# Design review: a minibinder for a pyridoxamine 5'-phosphate oxidase domain protein

The target is the pyridoxamine 5'-phosphate oxidase putative domain-containing protein from Pseudomonadota.

Target sequence: MNPPQAVRIDDELARFIGGEVSISVGSCDAARLPNLTRGFGCRVCDGHERIRIFVSRAQSRAVLADLATNRRIAVVFTLPATHRTVQFKGTDARVLSLADGDLECVRRYREGFVAHLAALGFGADTVAHMVGCPDDELAAIEFTPDAAFTQTPGPRAGQPLRQP

Starting binder: MKENKLSYLIQAFEFVAFSRGLENDEESKKLFRDKFKDKLEEVKKEIEEVLKSGEYISEKDKEQLEYMLKEIKELLKL

Folding the sequences together gives this model.
Amino acid sequence: MNPPQAVRIDDELARFIGGEVSISVGSCDAARLPNLTRGFGCRVCDGHERIRIFVSRAQSRAVLADLATNRRIAVVFTLPATHRTVQFKGTDARVLSLADGDLECVRRYREGFVAHLAALGFGADTVAHMVGCPDDELAAIEFTPDAAFTQTPGPRAGQPLRQP
Amino acid sequence: MKENKLSYLIQAFEFVAFSRGLENDEESKKLFRDKFKDKLEEVKKEIEEVLKSGEYISEKDKEQLEYMLKEIKELLKL
């Protein structure tokens, strides 16, 4: 079996995952039981080599515990308007405190996501509550993607993401 | 259109994606199904209601809902 190919995040993909997408973070424990939490924005860092996602510590305790144990992560990004879905996996996830610019990224993400869903008919207060948490609960999860898949509903779902 | 119906489309994509997620073997899918069975059943019912009522936006949306429904049903049967 060949080692996993390096995942390349071009500018288009970086804009997609850093945009107004729904973000889900998945992990599993030693017994392989899955845990999920919601992300509140994404930055693509280090020359597009790393993905950095923001979560609530209070909402994410099981996920954070899993990552501390095994560092294995899956992240799914879905654009609600089109259902385009991309998934990344990694094995080097680390939980970090916020860095400069992260809080602004979370704020912009919340505003943009509320606006995006309002255009689709979702109430702004409902969406704001769904993606809101106190600033002091925020943590970053950062990892190097080592696999990427399309999960857009349809016959290609689950296949490796095509790279230009 | 009821806000909940669009929310179920988003949730269905997330659940289907995670059923192929971190671990992609049959046993891991069963663990996912077992843990999230109630939510998967809820999403299944909401997709079925949208398909029955015709509240989807386009034929493409209908096709995507049908794919998601098929995937959820297969997962629940594992």

None of these binders has been made or assayed; all structures and binding effects are predictions.

## Mutant 1

Changing binder arginine 20 to lysine sends computed binding sharply up from the starting design. In helix 1, arginine hydrogen-bonds to target Gln151 and lies against Ala157 and Gly158, whereas lysine keeps only Ala157. Elsewhere, binder Leu6 and Ile10 reach target Leu117 and Met130, and binder Glu14 forms a salt bridge with target Arg38, so the benefit may come from a better-seated helix. This mutant becomes the template, the design on which further substitutions are made.

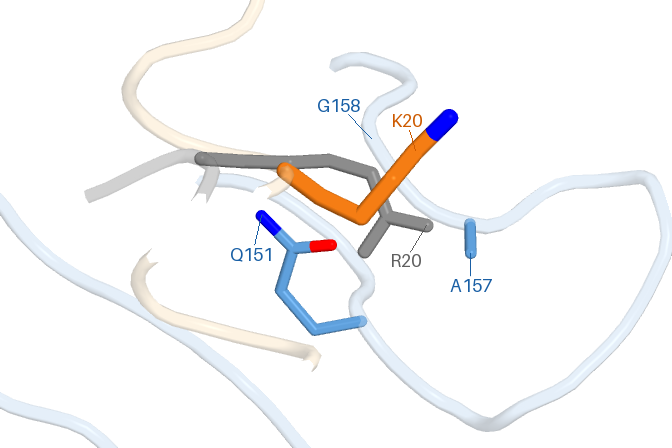
Arginine 20 (gray) to lysine (orange), with target Gln151, Ala157 and Gly158 in blue. In every panel, a dashed line is a polar contact in that particular model; only those that persist from model to model count as bonds in the text.

## Mutant 2

With binder glutamate 3 changed to aspartate, the ranking holds about level. The shorter acid, early in helix 1, stays against target Thr126 and adds hydrogen bonds to it and the Gly123 backbone. These may merely replace bonds to water. The template keeps glutamate.

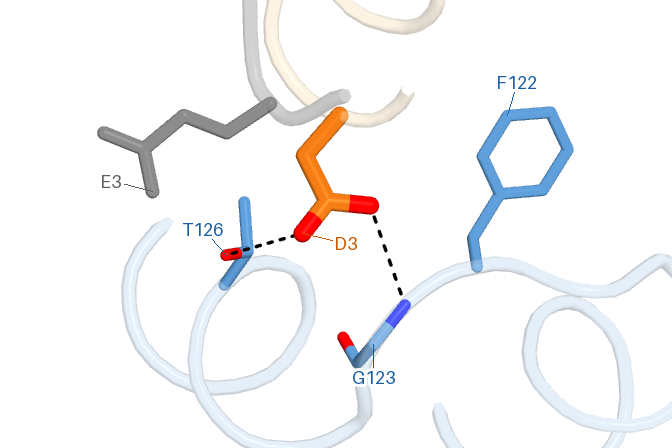
Glutamate 3 to aspartate, with target Phe122, Gly123 and Thr126.

## Mutant 3

Substituting binder lysine 20 to alanine makes the design far less likely to bind, by the model. Alanine loses target Ala157 and only grazes Gln151, while binder Phe18 slips away from target Val25 and Ala74. Lysine's advantage over arginine therefore seems to involve more than reduced bulk, and it stays.

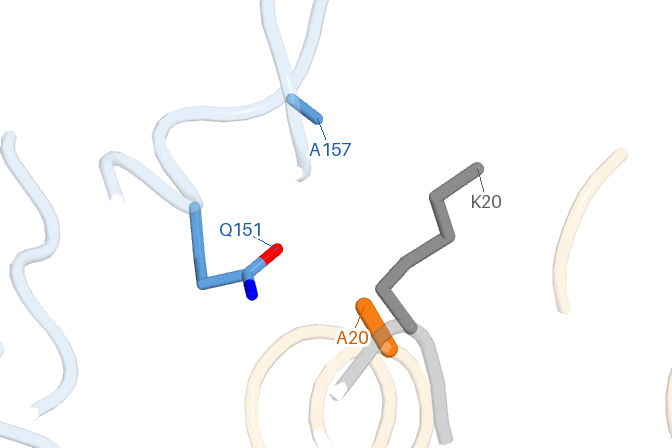
Lysine 20 to alanine, with target Gln151 and Ala157.

## Mutant 4

This binder combines serine 7 to lysine, isoleucine 10 to leucine, glutamine 64 to asparagine and methionine 68 to tyrosine, and it comes out ahead in the prediction. In helix 1, Lys7 brushes target Met130, and Leu10 preserves isoleucine's contact there. In helix 3, Asn64 retains the hydrogen bond to target His83. Binder Tyr68 keeps methionine's contact with target Pro153, and also leans on His83 and hydrogen-bonds to it.

A ring bearing a hydroxyl plausibly suits this proline and histidine patch, but no substitution is isolated. All four carry forward in the new template.

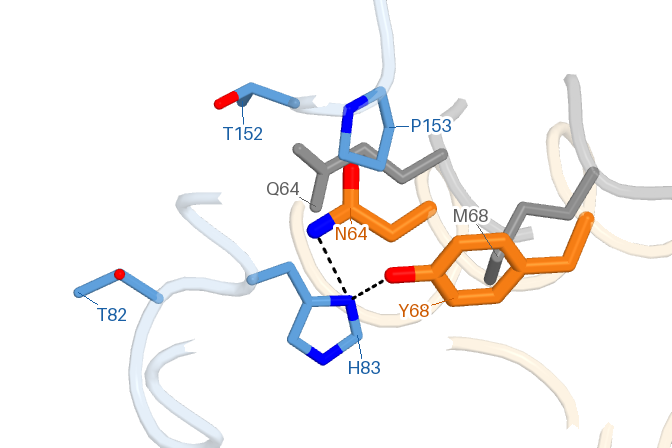
Glutamine 64 to asparagine and methionine 68 to tyrosine, with target Thr82, His83, Thr152 and Pro153.

## Mutant 5

Binder leucine 31 to isoleucine leaves computed binding essentially unchanged. Both isomers rest against target Arg32 from helix 2, and isoleucine also reaches target Leu33. The added contact brings no evident benefit, so the template stands.

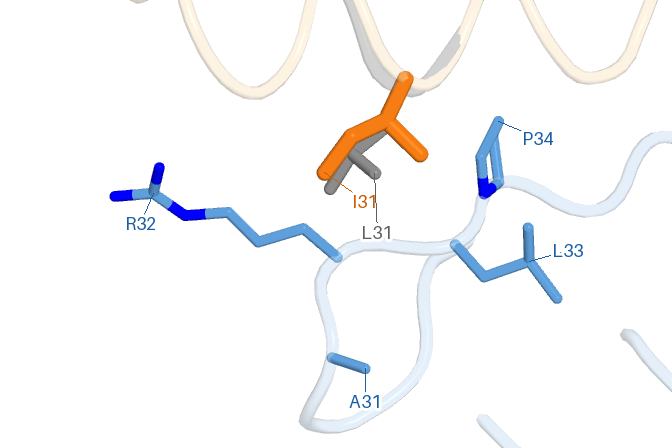
Leucine 31 to isoleucine, with target Ala31, Arg32, Leu33 and Pro34.

## Mutant 6

Taking binder leucine 6 to isoleucine, phenylalanine 13 to glycine, asparagine 64 to glutamine and tyrosine 68 to methionine gives a mutant that ranks worse than the template. Position 6 loses target Val127 and Met130, and glycine gives up the ring's contacts with target Thr78, Pro80 and His83. Both helix 3 positions lose their hydrogen bonds to that histidine. Any of these losses could contribute.

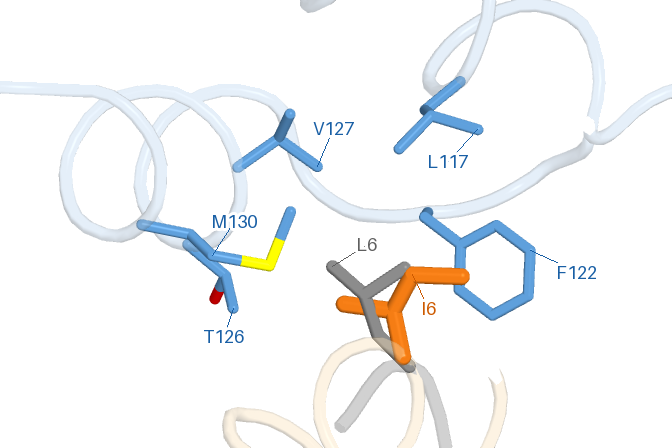
Leucine 6 to isoleucine, with target Leu117, Phe122, Thr126, Val127 and Met130.

## Mutant 7

The binder substitutions are phenylalanine 15 to tyrosine, alanine 17 to phenylalanine, phenylalanine 18 to isoleucine and lysine 20 to glutamine. Computed binding goes far down. These helix 1 positions keep most of their partners, though Ile18 misses target Ala74, Gln20 leaves target Ala157, and binder Glu14 trades its hydrogen bond to target Ser24 for a salt bridge to Arg38. Such modest changes do not fully explain the drop.

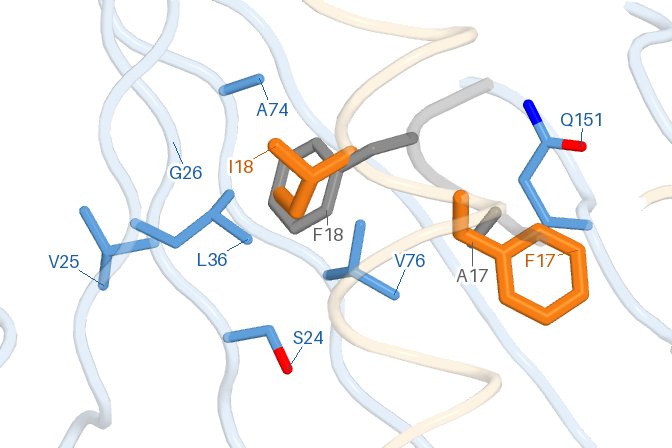
Phenylalanine 18 to isoleucine and alanine 17 to phenylalanine, with target residues including Leu36, Ala74, Val76 and Gln151.

## Mutant 8

Together, binder leucine 6 to isoleucine, lysine 20 to glutamine, serine 28 to tyrosine and tyrosine 67 to leucine come out far behind in the prediction. Ile6 retains only Phe122 of the target's hydrophobic helical patch, and Gln20 moves from target Ala157 to Gln151. Tyr28 exchanges a hydrogen bond to target Arg32 for contact with Pro34, while Leu67 still meets target Pro153. The substitutions at 6 and 20 recur from earlier losing mutants, making them suspects, though neither is tried alone.

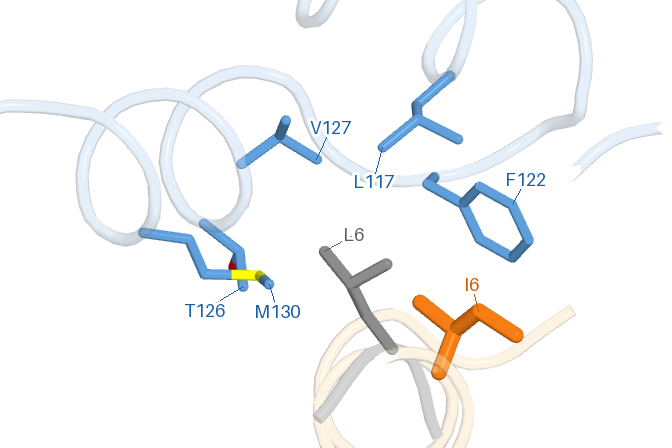
Leucine 6 to isoleucine, beside target Leu117, Phe122, Thr126, Val127 and Met130.

## Mutant 9

A change of binder leucine 9 to histidine ranks worse. Leucine only skims target His83 and Phe122 from helix 1, and histidine keeps just the faint His83 contact. The contacts explain little here; histidine's weaker preference for helices may matter.

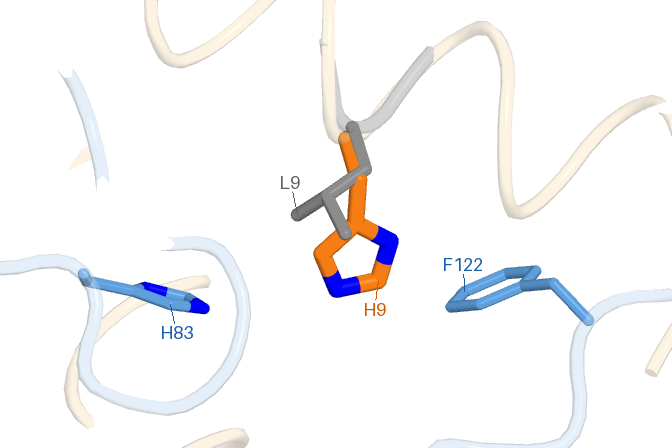
Leucine 9 to histidine, with target His83 and Phe122.

## Mutant 10

Binder aspartate 61 to glutamate is about as likely to bind as the template, by the model. The longer side chain in helix 3 turns a marginal contact with target His83 into a hydrogen bond. Binder Asn64 and Tyr68 already bond to that histidine, perhaps leaving little to gain, and aspartate stays.

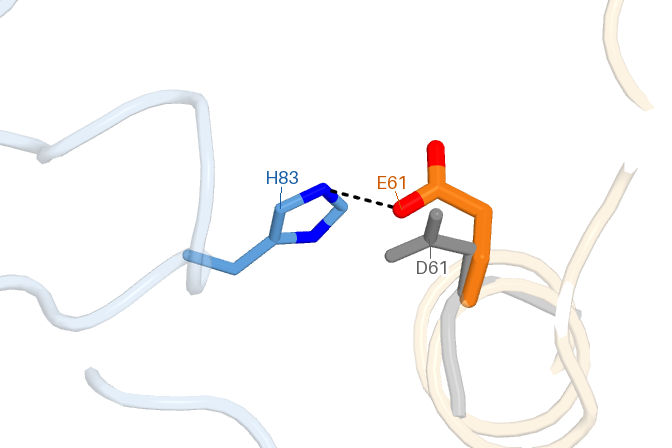
Aspartate 61 to glutamate, with target His83.

## Mutant 11

With binder glutamate 3 to serine, leucine 10 to glycine, phenylalanine 18 to arginine and isoleucine 57 to phenylalanine, computed binding goes steeply down. Positions 3 and 10 release target Thr126 and Met130, and loop position 57 loses its slight touch on target Leu120. Arg18 hydrogen-bonds to target Ser24 but abandons Val25, Gly26, Ala74 and Val76, and the binder shifts on the target. A charge probably fits poorly on this largely nonpolar surface, although the substitutions' effects cannot be separated.

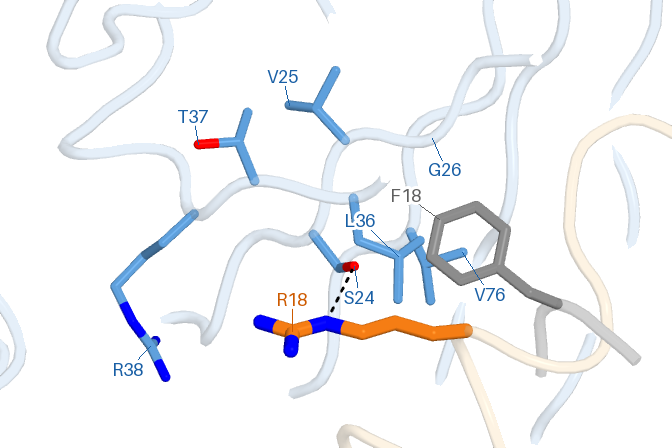
Phenylalanine 18 to arginine, with target residues including Ser24, Leu36, Arg38 and Val76.

## Mutant 12

Here the binder carries lysine 7 to proline, phenylalanine 13 to glycine, glutamate 14 to glycine and phenylalanine 18 to alanine. It ranks far worse. Pro7 settles against target Met130, but neither glycine holds a lasting contact, and Ala18 reaches only target Leu36. Helix 1 thus loses much of its hold on the target's strands, and proline and glycine probably destabilize the helix too.

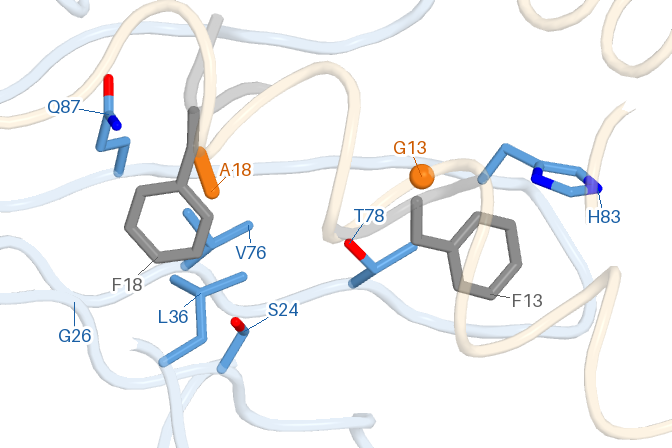
Phenylalanine 18 to alanine and phenylalanine 13 to glycine, with target residues including Ser24, Leu36, Val76, Thr78 and His83.

## Mutant 13

Binder serine 28 to alanine comes out roughly even in the prediction. This helix 2 position loses its hydrogen bond to target Arg32, which seems dispensable, possibly because binder Asp25 and Glu27 form salt bridges with the same arginine. The template is unchanged.

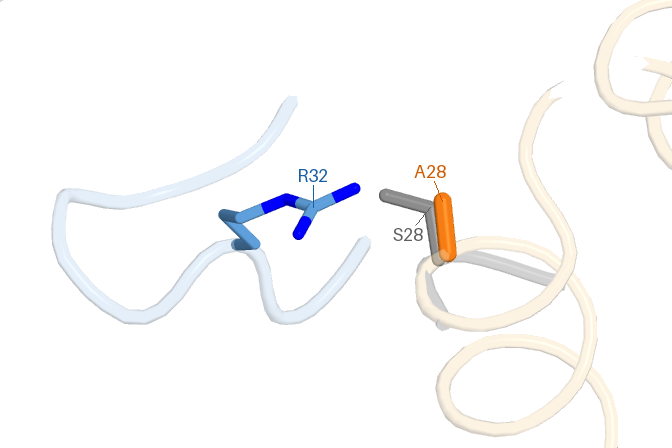
Serine 28 to alanine, with target Arg32.

## Mutant 14

On its own, binder phenylalanine 18 to alanine is far less likely to bind, by the model. The ring covers target Ser24, Val25, Gly26, Leu36, Ala74 and Val76, of which alanine keeps only Leu36. Binder Met1, Leu6 and Glu14 lose contacts as well. Because target Gly26 has no side chain, it probably leaves a hollow that the ring fills, anchoring helix 1.

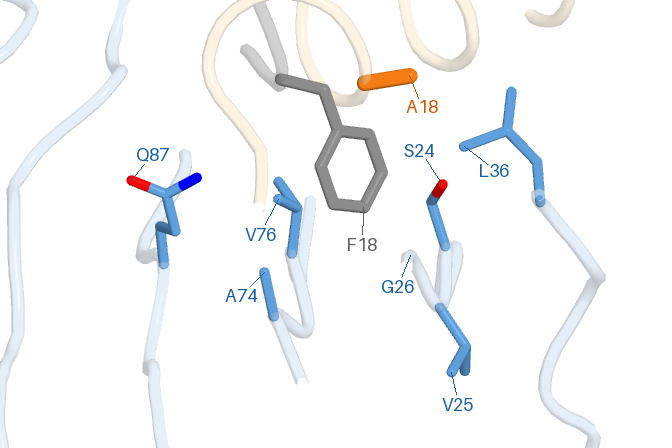
Phenylalanine 18 to alanine, with target Ser24, Val25, Gly26, Leu36, Ala74, Val76 and Gln87.

## Mutant 15

Combining binder lysine 7 to leucine, phenylalanine 13 to leucine, phenylalanine 18 to methionine and lysine 35 to glutamate puts the mutant far behind in the prediction. Leu7 engages target Phe122 and Met130, and Met18 meets all of the ring's partners, though perhaps less snugly. However, Leu13 loses target Pro80 and His83. In helix 2, Glu35 forfeits lysine's hydrogen bonds to target Asn35 and the Pro34 backbone, presumably because a carboxylate cannot donate them. No single cause is established.

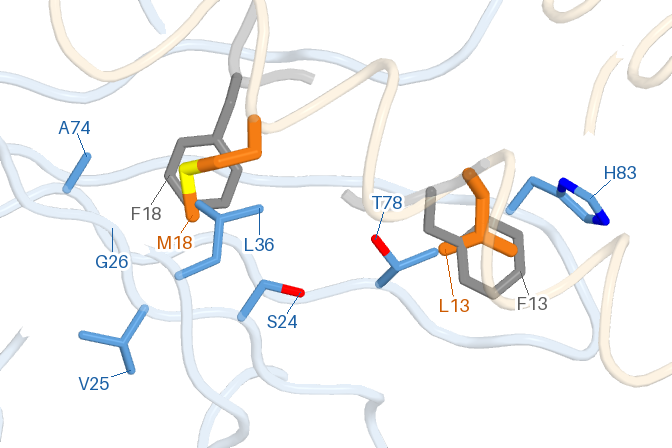
Phenylalanine 18 to methionine and phenylalanine 13 to leucine, with target residues including Gly26, Leu36, Thr78 and His83.

## Mutant 16

After changing binder methionine 1 to asparagine, computed binding hardly moves. The terminal residue gives up a backbone hydrogen bond to target Gly121 and its contact with Phe122. A chain end is often mobile, which may make these interactions worth little. Methionine remains in the template.

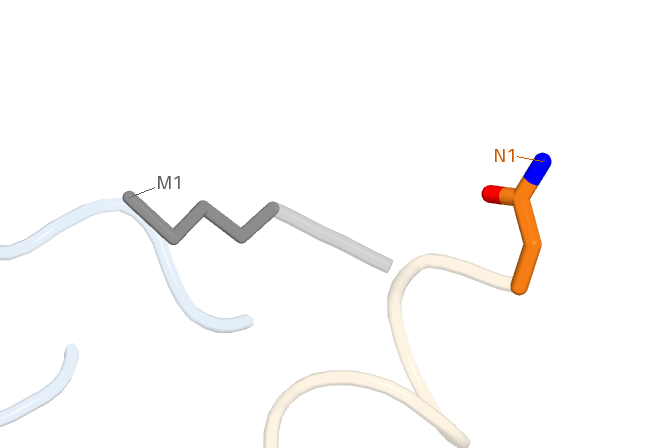
Methionine 1 to asparagine, with the old binder overlaid on the new pose and no target residue near enough to draw.

## Mutant 17

The mutant with binder lysine 5 to glutamate, lysine 20 to glutamate, phenylalanine 32 to asparagine and tyrosine 68 to phenylalanine ranks far worse. The model cannot place it reliably, so its contacts are unknown. In the template, Lys5 grazes target Phe122, Lys20 meets target Ala157, Phe32 covers target Pro34 and Leu36, and Tyr68 bonds to target His83. The charge reversals, the lost ring or the missing hydroxyl could each contribute.

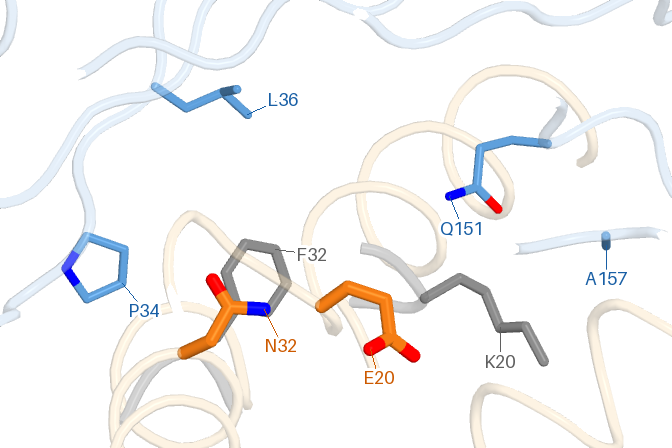
Phenylalanine 32 to asparagine and lysine 20 to glutamate, with target Pro34, Leu36, Gln151 and Ala157.

## Mutant 18

Binder aspartate 25 to valine brings computed binding down. From the loop between helices 1 and 2, aspartate forms a salt bridge with target Arg32, which valine scarcely reaches. The lost charge pairing is the likely reason, although valine may also suit the loop poorly. The template keeps aspartate.

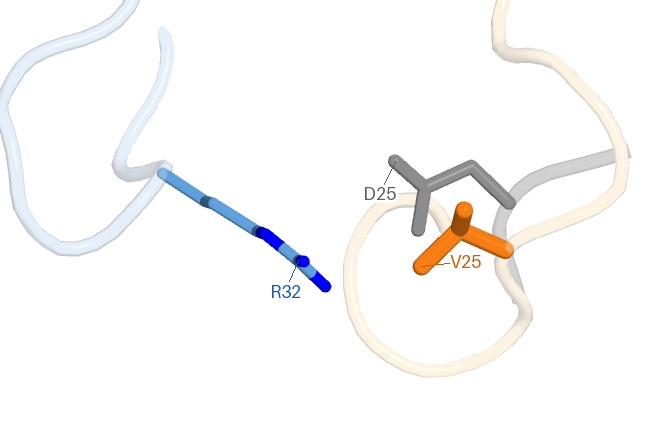
Aspartate 25 to valine, with target Arg32.

## The best design

Mutant 4 is the best overall, ranking far better than the start with a confidently predicted interface. It carries serine 7 to lysine, isoleucine 10 to leucine, arginine 20 to lysine, glutamine 64 to asparagine and methionine 68 to tyrosine.

Final binder: MKENKLKYLLQAFEFVAFSKGLENDEESKKLFRDKFKDKLEEVKKEIEEVLKSGEYISEKDKENLEYYLKEIKELLKL

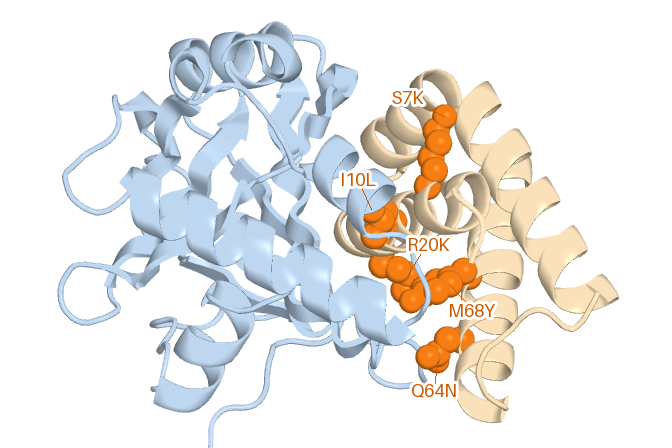
The final complex, with the target pale blue, the binder pale orange and side chains that differ from the start as orange spheres.

## What this target wants from a binder

The predictions most clearly favor binder Phe18, a large hydrophobic ring over the target strands around Gly26, and binder Lys20 near target Ala157, where arginine and alanine both do far worse. Single substitutions also support an acid at binder position 25, facing target Arg32, and leucine over histidine at binder position 9.

Combined substitutions give weaker support for binder Leu6 against the target's hydrophobic helices, binder Phe13 beside target Pro80, and binder Phe32 and Lys35 around target Pro34. They likewise suggest hydrogen-bonding side chains, Asn64 and Tyr68, facing target His83.

The predictions disfavor shrinking the ring at position 18 or replacing the loop's acid with valine, and every mutant that adds glycine or proline to helix 1 falls behind, always alongside other changes. Binder positions 1, 3, 28, 31 and 61 tolerate the substitutions tried, but extra contacts or hydrogen bonds there bring no predicted gain.